A nanobody on the helical face of a poly(A) polymerase

The surface this nanobody covers is mostly helical: a patch of leucine, isoleucine and valine side chains with polar residues around its rim. It belongs to the target, a poly(A) polymerase from a Clostridiaceae bacterium, possibly just one domain of it. All structures and binding effects here are predictions, not measurements.

Target: MKKIKIKKVNIDAFIAALDNCKGNVWLTTDEGDKYNLRSKLSQLVGLSSILKGADIVDAELLIENEEDAPILLTHLMYG

Starting nanobody: DVQLVESGGGLVQPGGSLRLSCAASGDTLSNYNVGWYRQAPGKQRELVATIISGDYTAYADSVKGRFTISRDNAKNTVYLQMNSLRPEDTAVYYCNAWPLGSGNPRPGYWGQGTLVTVSS

Backbone model:
């Protein structure tokens, strides 16, 4: 399991990048909650906590399939 | 503070349709994320549909393709259109609103609930 942080990214780009992941990706919050971003319901509820305007701010992710980490980072750099 | 009132529940036959309304007062509902939850007897309350900032929507697998959440800002109301209803959809339906920038719907604002009964 790999931990990454994303400072700022457009919500549409972030959702698109998640669609390319193979395994579970968890969003952790300052309140201690975990949201499985592979579930669209859980994804939107979790993202609502860090959404500022059209941007996701300070996302803390736990990545179960380590191959998804470079895919997410590559996608978000160009998206 | 926002106050929420659900309406539109009732008795309907399997395969029928209902539209639930969540009318807000005291604040503008567009400043909130909204979720529809349901609670069947003896079960925990479960989220079935949500709409968040920018009108992003998502649904529980059990209702996807049958339920549609929508927002009418002019009426300060969020709707749940329920089609192809099944007996297992029988529950009290609640709307919940939580402020933008919060991923935790609790301690958000809740309505009183509206009963939907799907039975022959």

Numbering is sequential along each chain, not an antibody scheme. Mutations are always in the nanobody, and each trial builds on the running best, initially the starting design.

Problem: T50S and Y59L alter CDR2, and L100F alters CDR3. Thr50 rests on target Leu41 and Leu44, Tyr59 grazes Leu41, and Leu100 has no steady partner. Is the predicted binder stronger or weaker?

Solution: Much weaker, with no reliable pose. Losing threonine's methyl may matter, but no mutation is isolated.

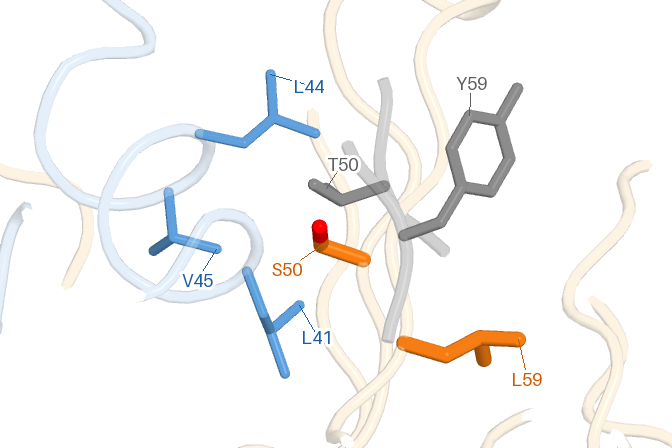
T50S and Y59L beside target Leu41, Leu44 and Val45, with old side chains gray, new ones orange and target residues blue. Only one of the repeated predictions is pictured each time, with dashes for its possible hydrogen bonds; the text goes by what most predictions agree on, which may be fewer bonds.

Problem: How does Y59I, replacing the tyrosine that grazes target Leu41, change predicted affinity?

Solution: It probably leaves it unchanged. Isoleucine grazes Leu41 too, so the ring seems dispensable. The starting design stays.

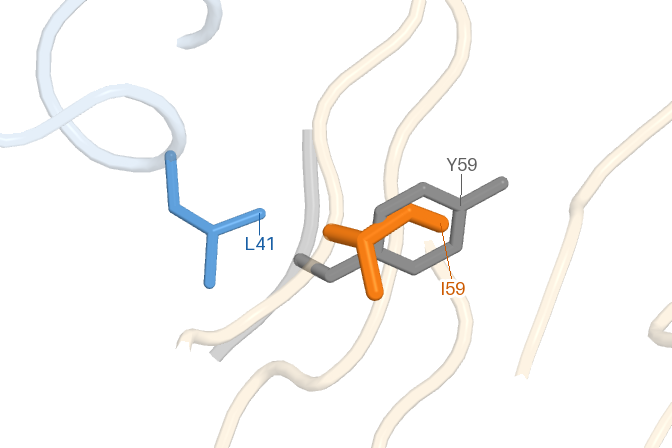
Y59I beside target Leu41.

Problem: Ile52 lies against target Leu44 and Ser48, Tyr59 skims Leu41, and Gly103's backbone hydrogen-bonds to target Tyr35. Do I52L, Y59F and G103S raise, lower or preserve predicted binding?

Solution: They lower it sharply, leaving no dependable pose. Altered branching at 52 or lost flexibility at 103 could be responsible.

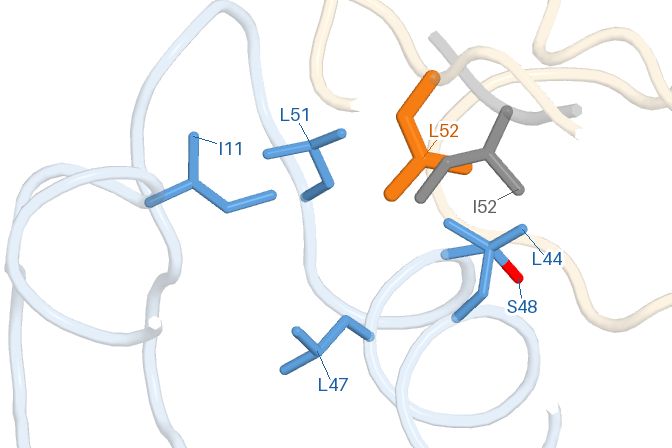
I52L near target Leu44, Ser48 and Leu51.

Problem: Is Y59V, at the same light contact with target Leu41, predicted to be favourable?

Solution: Yes, and it joins the running best. Valine also just brushes Leu41, so contacts do not explain its advantage over isoleucine.

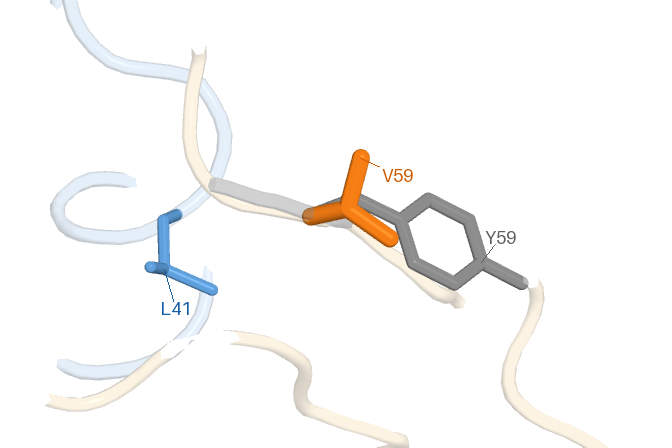
Y59V beside target Leu41.

Problem: T50F puts a ring where threonine meets target Leu41 and Leu44. Is it a predicted help, a hindrance or neither?

Solution: A severe hindrance, and no convincing pose emerges. Phenylalanine suits hydrophobic surfaces, but may not fit among its present neighbours.

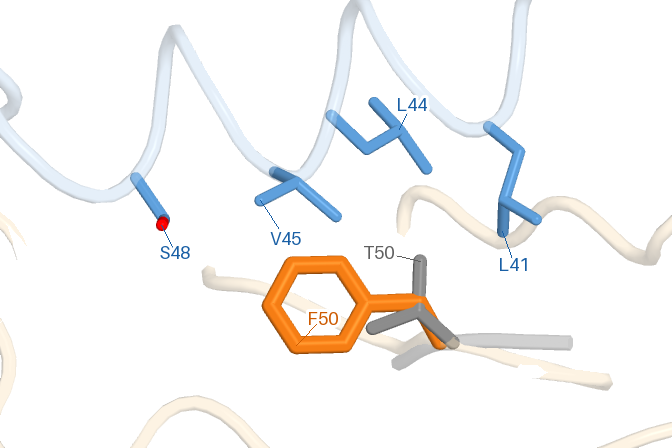
T50F near target Leu41, Leu44, Val45 and Ser48.

Problem: Leu100 makes no lasting target contact. Is the L100H variant modelled as stronger or weaker?

Solution: Stronger, and it becomes the running best. Histidine finds no steady partner either, leaving the gain unexplained by contacts.

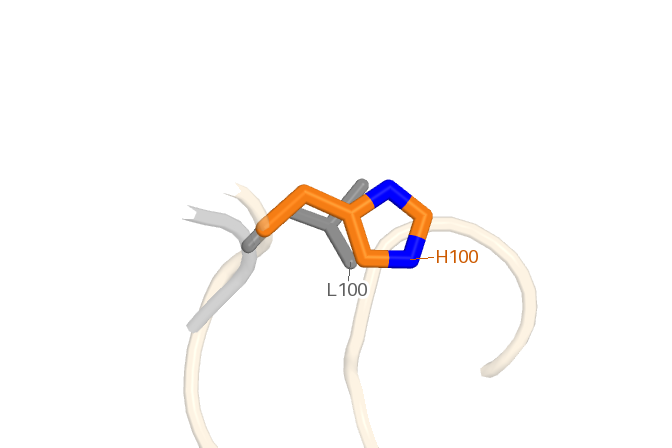
L100H, with no target residue close enough to draw.

Problem: Ile52 touches target Leu44 and Ser48. Tyr56 covers target Ile11, Asp12, Ile15 and Leu44, hydrogen-bonding to Asp12, while Ser102's backbone bonds to target Ser48. How do I52F, Y56F and S102R change expected affinity?

Solution: They probably lower it greatly; the pose becomes uncertain. Phe56 lacks a hydroxyl for Asp12, though added bulk at 52 or 102 is equally suspect.

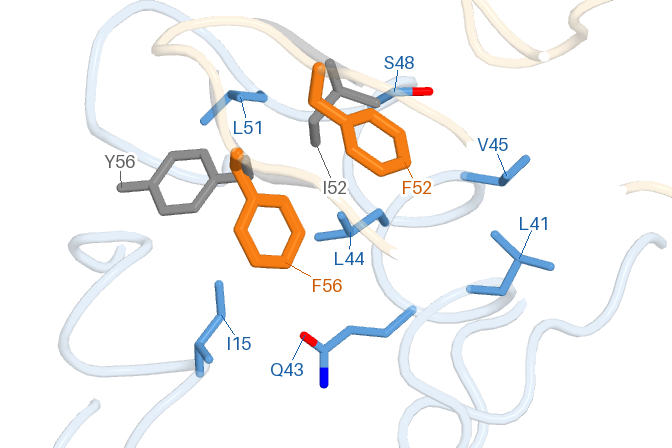
Y56F and I52F, laid onto the earlier design's pose, near target Ile15, Leu44 and Ser48.

Problem: Asn33 in CDR1 skims target Ser48, Thr50 meets Leu41 and Leu44, and Tyr56 covers the patch around Asp12. Do N33S, T50F and Y56R raise, lower or preserve predicted binding?

Solution: They raise it, and all three carry forward. Ser33 still skims Ser48, and Phe50 lies across target Leu44, Val45 and Ser48. Arg56 rests on target Ile11 and Leu44 and forms a salt bridge with Asp12, pairing opposite charges.

In CDR3, His100 now touches target Leu51, while Gly101 and Ser102 make backbone-to-backbone hydrogen bonds with target Leu51 and Ser49, respectively. Target Ser48 loses its contact with nanobody Ile52 and its hydrogen bond with Trp98. Since T50F alone scores poorly, its companions may let the ring fit, but neither can be singled out.

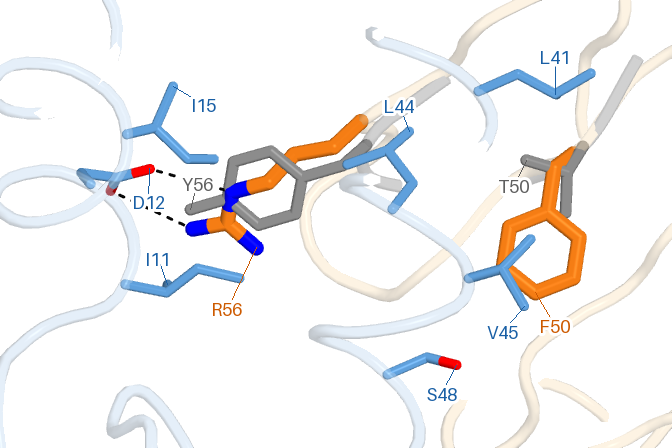
Y56R and T50F near target Ile11, Asp12, Leu44, Val45 and Ser48.

Problem: Asn104 in CDR3 sits against target Asp33 and hydrogen-bonds to it. Is N104R expected to be favourable?

Solution: No, strongly unfavourable. Arginine forms a salt bridge with target Glu31 instead, and nanobody Pro105 leaves target Val45. The new charge pair apparently cannot replace asparagine's short-range fit.

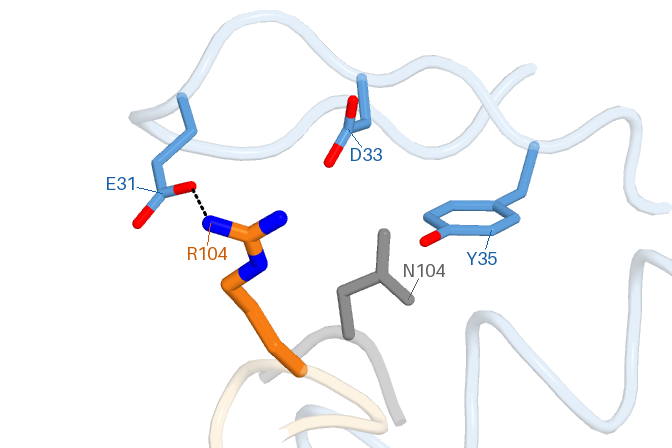
N104R near target Glu31, Asp33 and Tyr35.

Problem: Ser33 only brushes target Ser48. What is the computed verdict on S33R?

Solution: A major hindrance. Arginine presses on Ser48 and hydrogen-bonds to it, but Phe50 loses that residue, and the Gly101 and Ser102 backbone bonds to target Leu51 and Ser49 disappear. The long side chain probably crowds out better interactions.

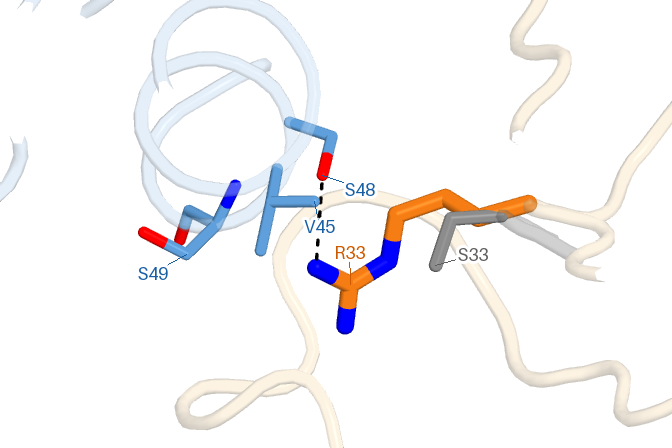
S33R near target Val45, Ser48 and Ser49.

Problem: Phe50 covers target Leu44, Val45 and Ser48, Ser102 bonds to target Ser49's backbone, and Asn104 holds target Asp33. With F50Y, S102D and N104Y, is the predicted binder stronger or weaker?

Solution: Far weaker, without a trustworthy pose. A hydroxyl on the hydrophobic patch, an acid near the acidic rim and the loss of asparagine could each contribute.

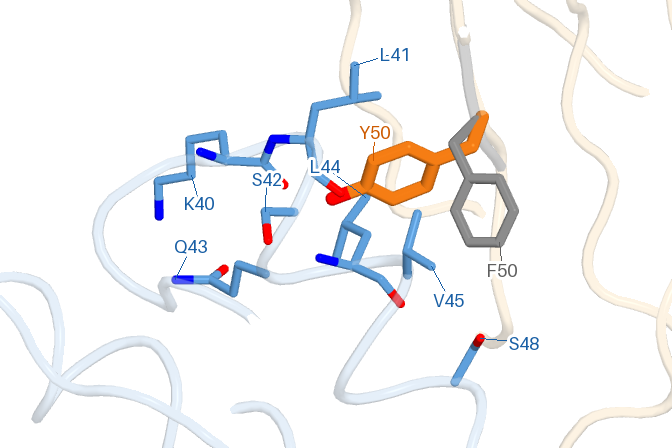
F50Y, laid onto the earlier design's pose, near target Leu41, Leu44, Val45 and Ser48.

Problem: How does S33Y, replacing the serine that skims target Ser48, change predicted affinity?

Solution: It probably lowers it steeply, and no clear pose remains. As with arginine, space seems to be lacking.

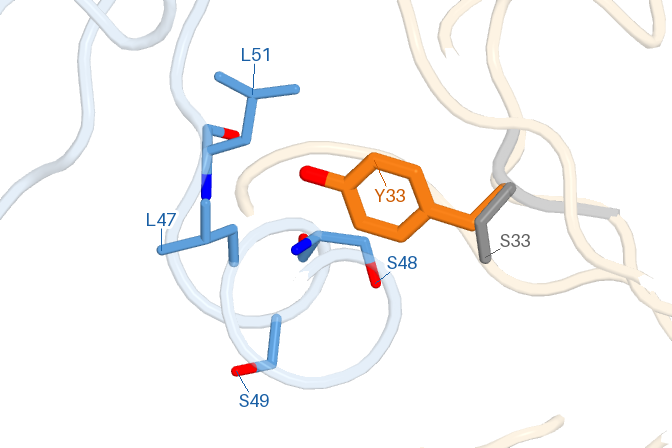
S33Y, laid onto the earlier design's pose, near target Ser48, Ser49 and Leu51.

Problem: Gly103 hydrogen-bonds to target Ser49, backbone to backbone. Does G103A raise, lower or preserve modelled binding?

Solution: It lowers it. Alanine only grazes target Glu31 and Ser49, and nearby contacts go: Ser102's bond to Ser49, Asn104's bond to target Asp33 and Pro105's hold on target Val45. The loop may need a shape that glycine adopts most easily.

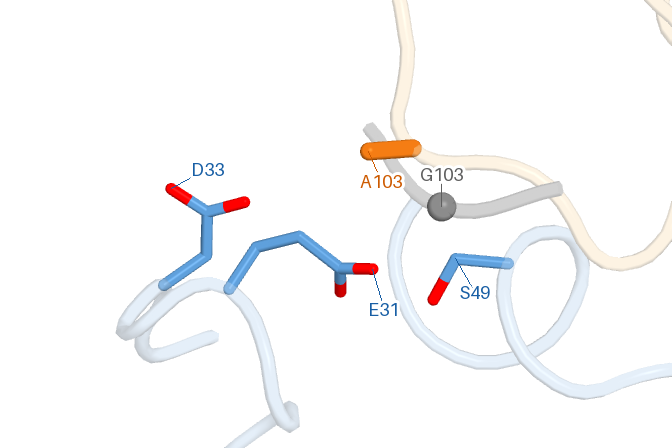
G103A near target Glu31, Asp33 and Ser49.

Problem: N104H replaces the asparagine bonded to target Asp33. Is that predicted to be favourable?

Solution: No, very unfavourable. Histidine settles against target Glu31 instead. It can donate hydrogen bonds, but apparently not with the geometry Asp33 requires.

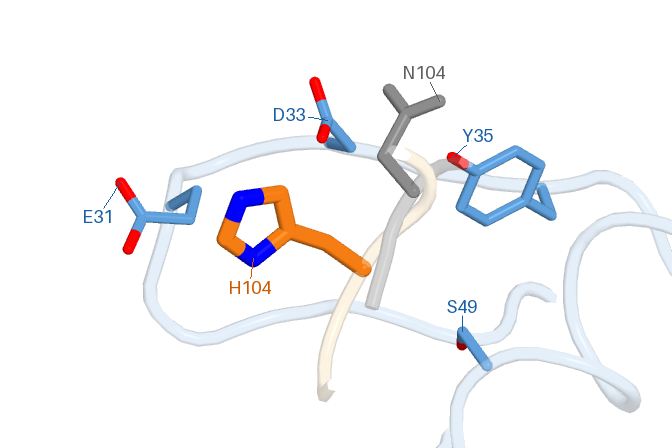
N104H near target Glu31, Asp33, Tyr35 and Ser49.

Problem: Arg56 pairs with target Asp12 and touches Ile11 and Leu44, Asn104 bonds to target Asp33, and Pro105 rests on target Val45. Are R56K, N104T and P105V a predicted help, a hindrance or neither?

Solution: A hindrance. Lysine keeps arginine's contacts and adds target Ile15, and valine reaches target Tyr35, Val45 and Ser49. Threonine, however, only skims target Glu31 and Ser49. Losing Asp33 again is a plausible cause, though not isolated here.

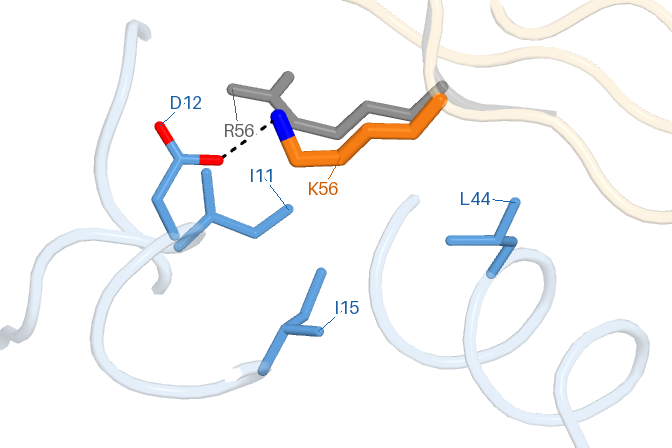
R56K near target Ile11, Asp12, Ile15 and Leu44.

Problem: Thr57 in CDR2 lightly touches target Leu44. Is the T57D variant expected to be stronger or weaker?

Solution: Weaker. Aspartate keeps the light touch, but nanobody Ile52 and Ala58 lose Leu44, and Ser102 loses its backbone bond to target Ser49. A charge beside the hydrophobic patch may unsettle the packing.

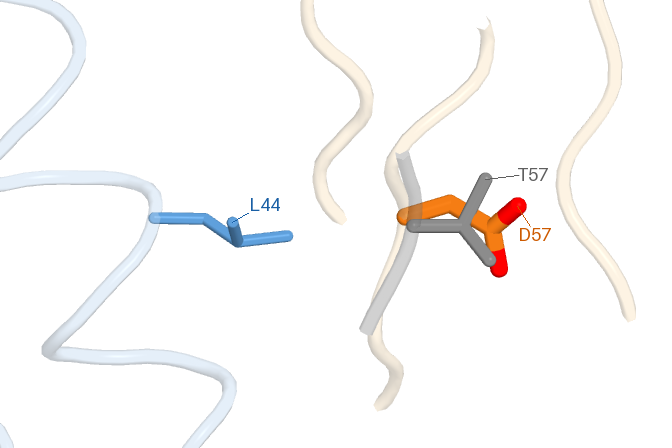
T57D beside target Leu44.

Problem: Ser33 brushes target Ser48, Gly101 bonds to the backbone of target Ser48 and Leu51, and Gly103 to that of Ser49. How do S33L, G101R and G103R change predicted affinity?

Solution: They probably lower it drastically, leaving no credible pose. Each adds bulk where space appears tight, and their effects cannot be separated.

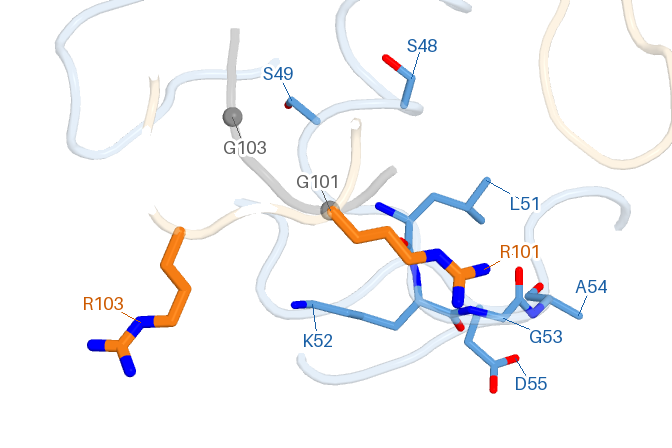
G101R and G103R, laid onto the earlier design's pose, near target Ser48, Ser49, Leu51 and Lys52.

The overall best design carries N33S, T50F, Y56R, Y59V and L100H. It is predicted to bind far better than the start, with a confidently modelled interface.

Final nanobody: DVQLVESGGGLVQPGGSLRLSCAASGDTLSNYSVGWYRQAPGKQRELVAFIISGDRTAVADSVKGRFTISRDNAKNTVYLQMNSLRPEDTAVYYCNAWPHGSGNPRPGYWGQGTLVTVSS

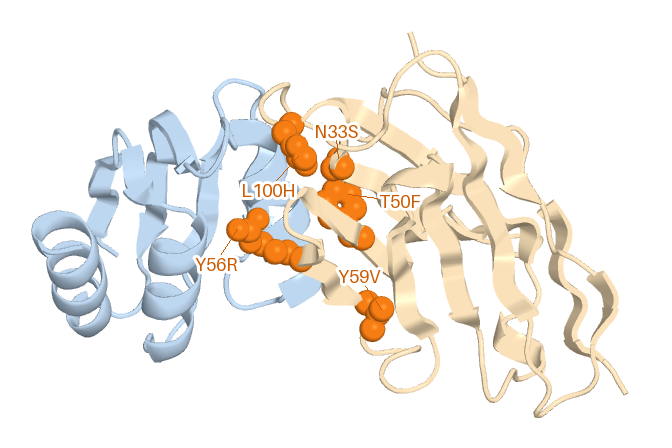
The final complex, with the target pale blue, the nanobody pale orange and side chains that differ from the start as orange spheres.

For this target, the predictions favor hydrophobic cover over its Leu41, Leu44 and Val45, supplied by nanobody Leu47, Phe50, Ile52, Ala58 and Pro105. The ring at 50 is favored only in the company of Ser33 and Arg56. At the rim, they favor a long, positive side chain at 56 for target Asp12 and asparagine at 104 for target Asp33.

They also favor a slim Gly101, Ser102, Gly103 stretch that bonds to the backbone of target Ser48, Ser49 and Leu51, with His100 resting on Leu51. Valine is preferred at 59, for unclear reasons. The things to avoid are bulk at nanobody position 33, even a methyl at 103, aspartate at 57, and substitutions at 104 that trade target Asp33 for Glu31.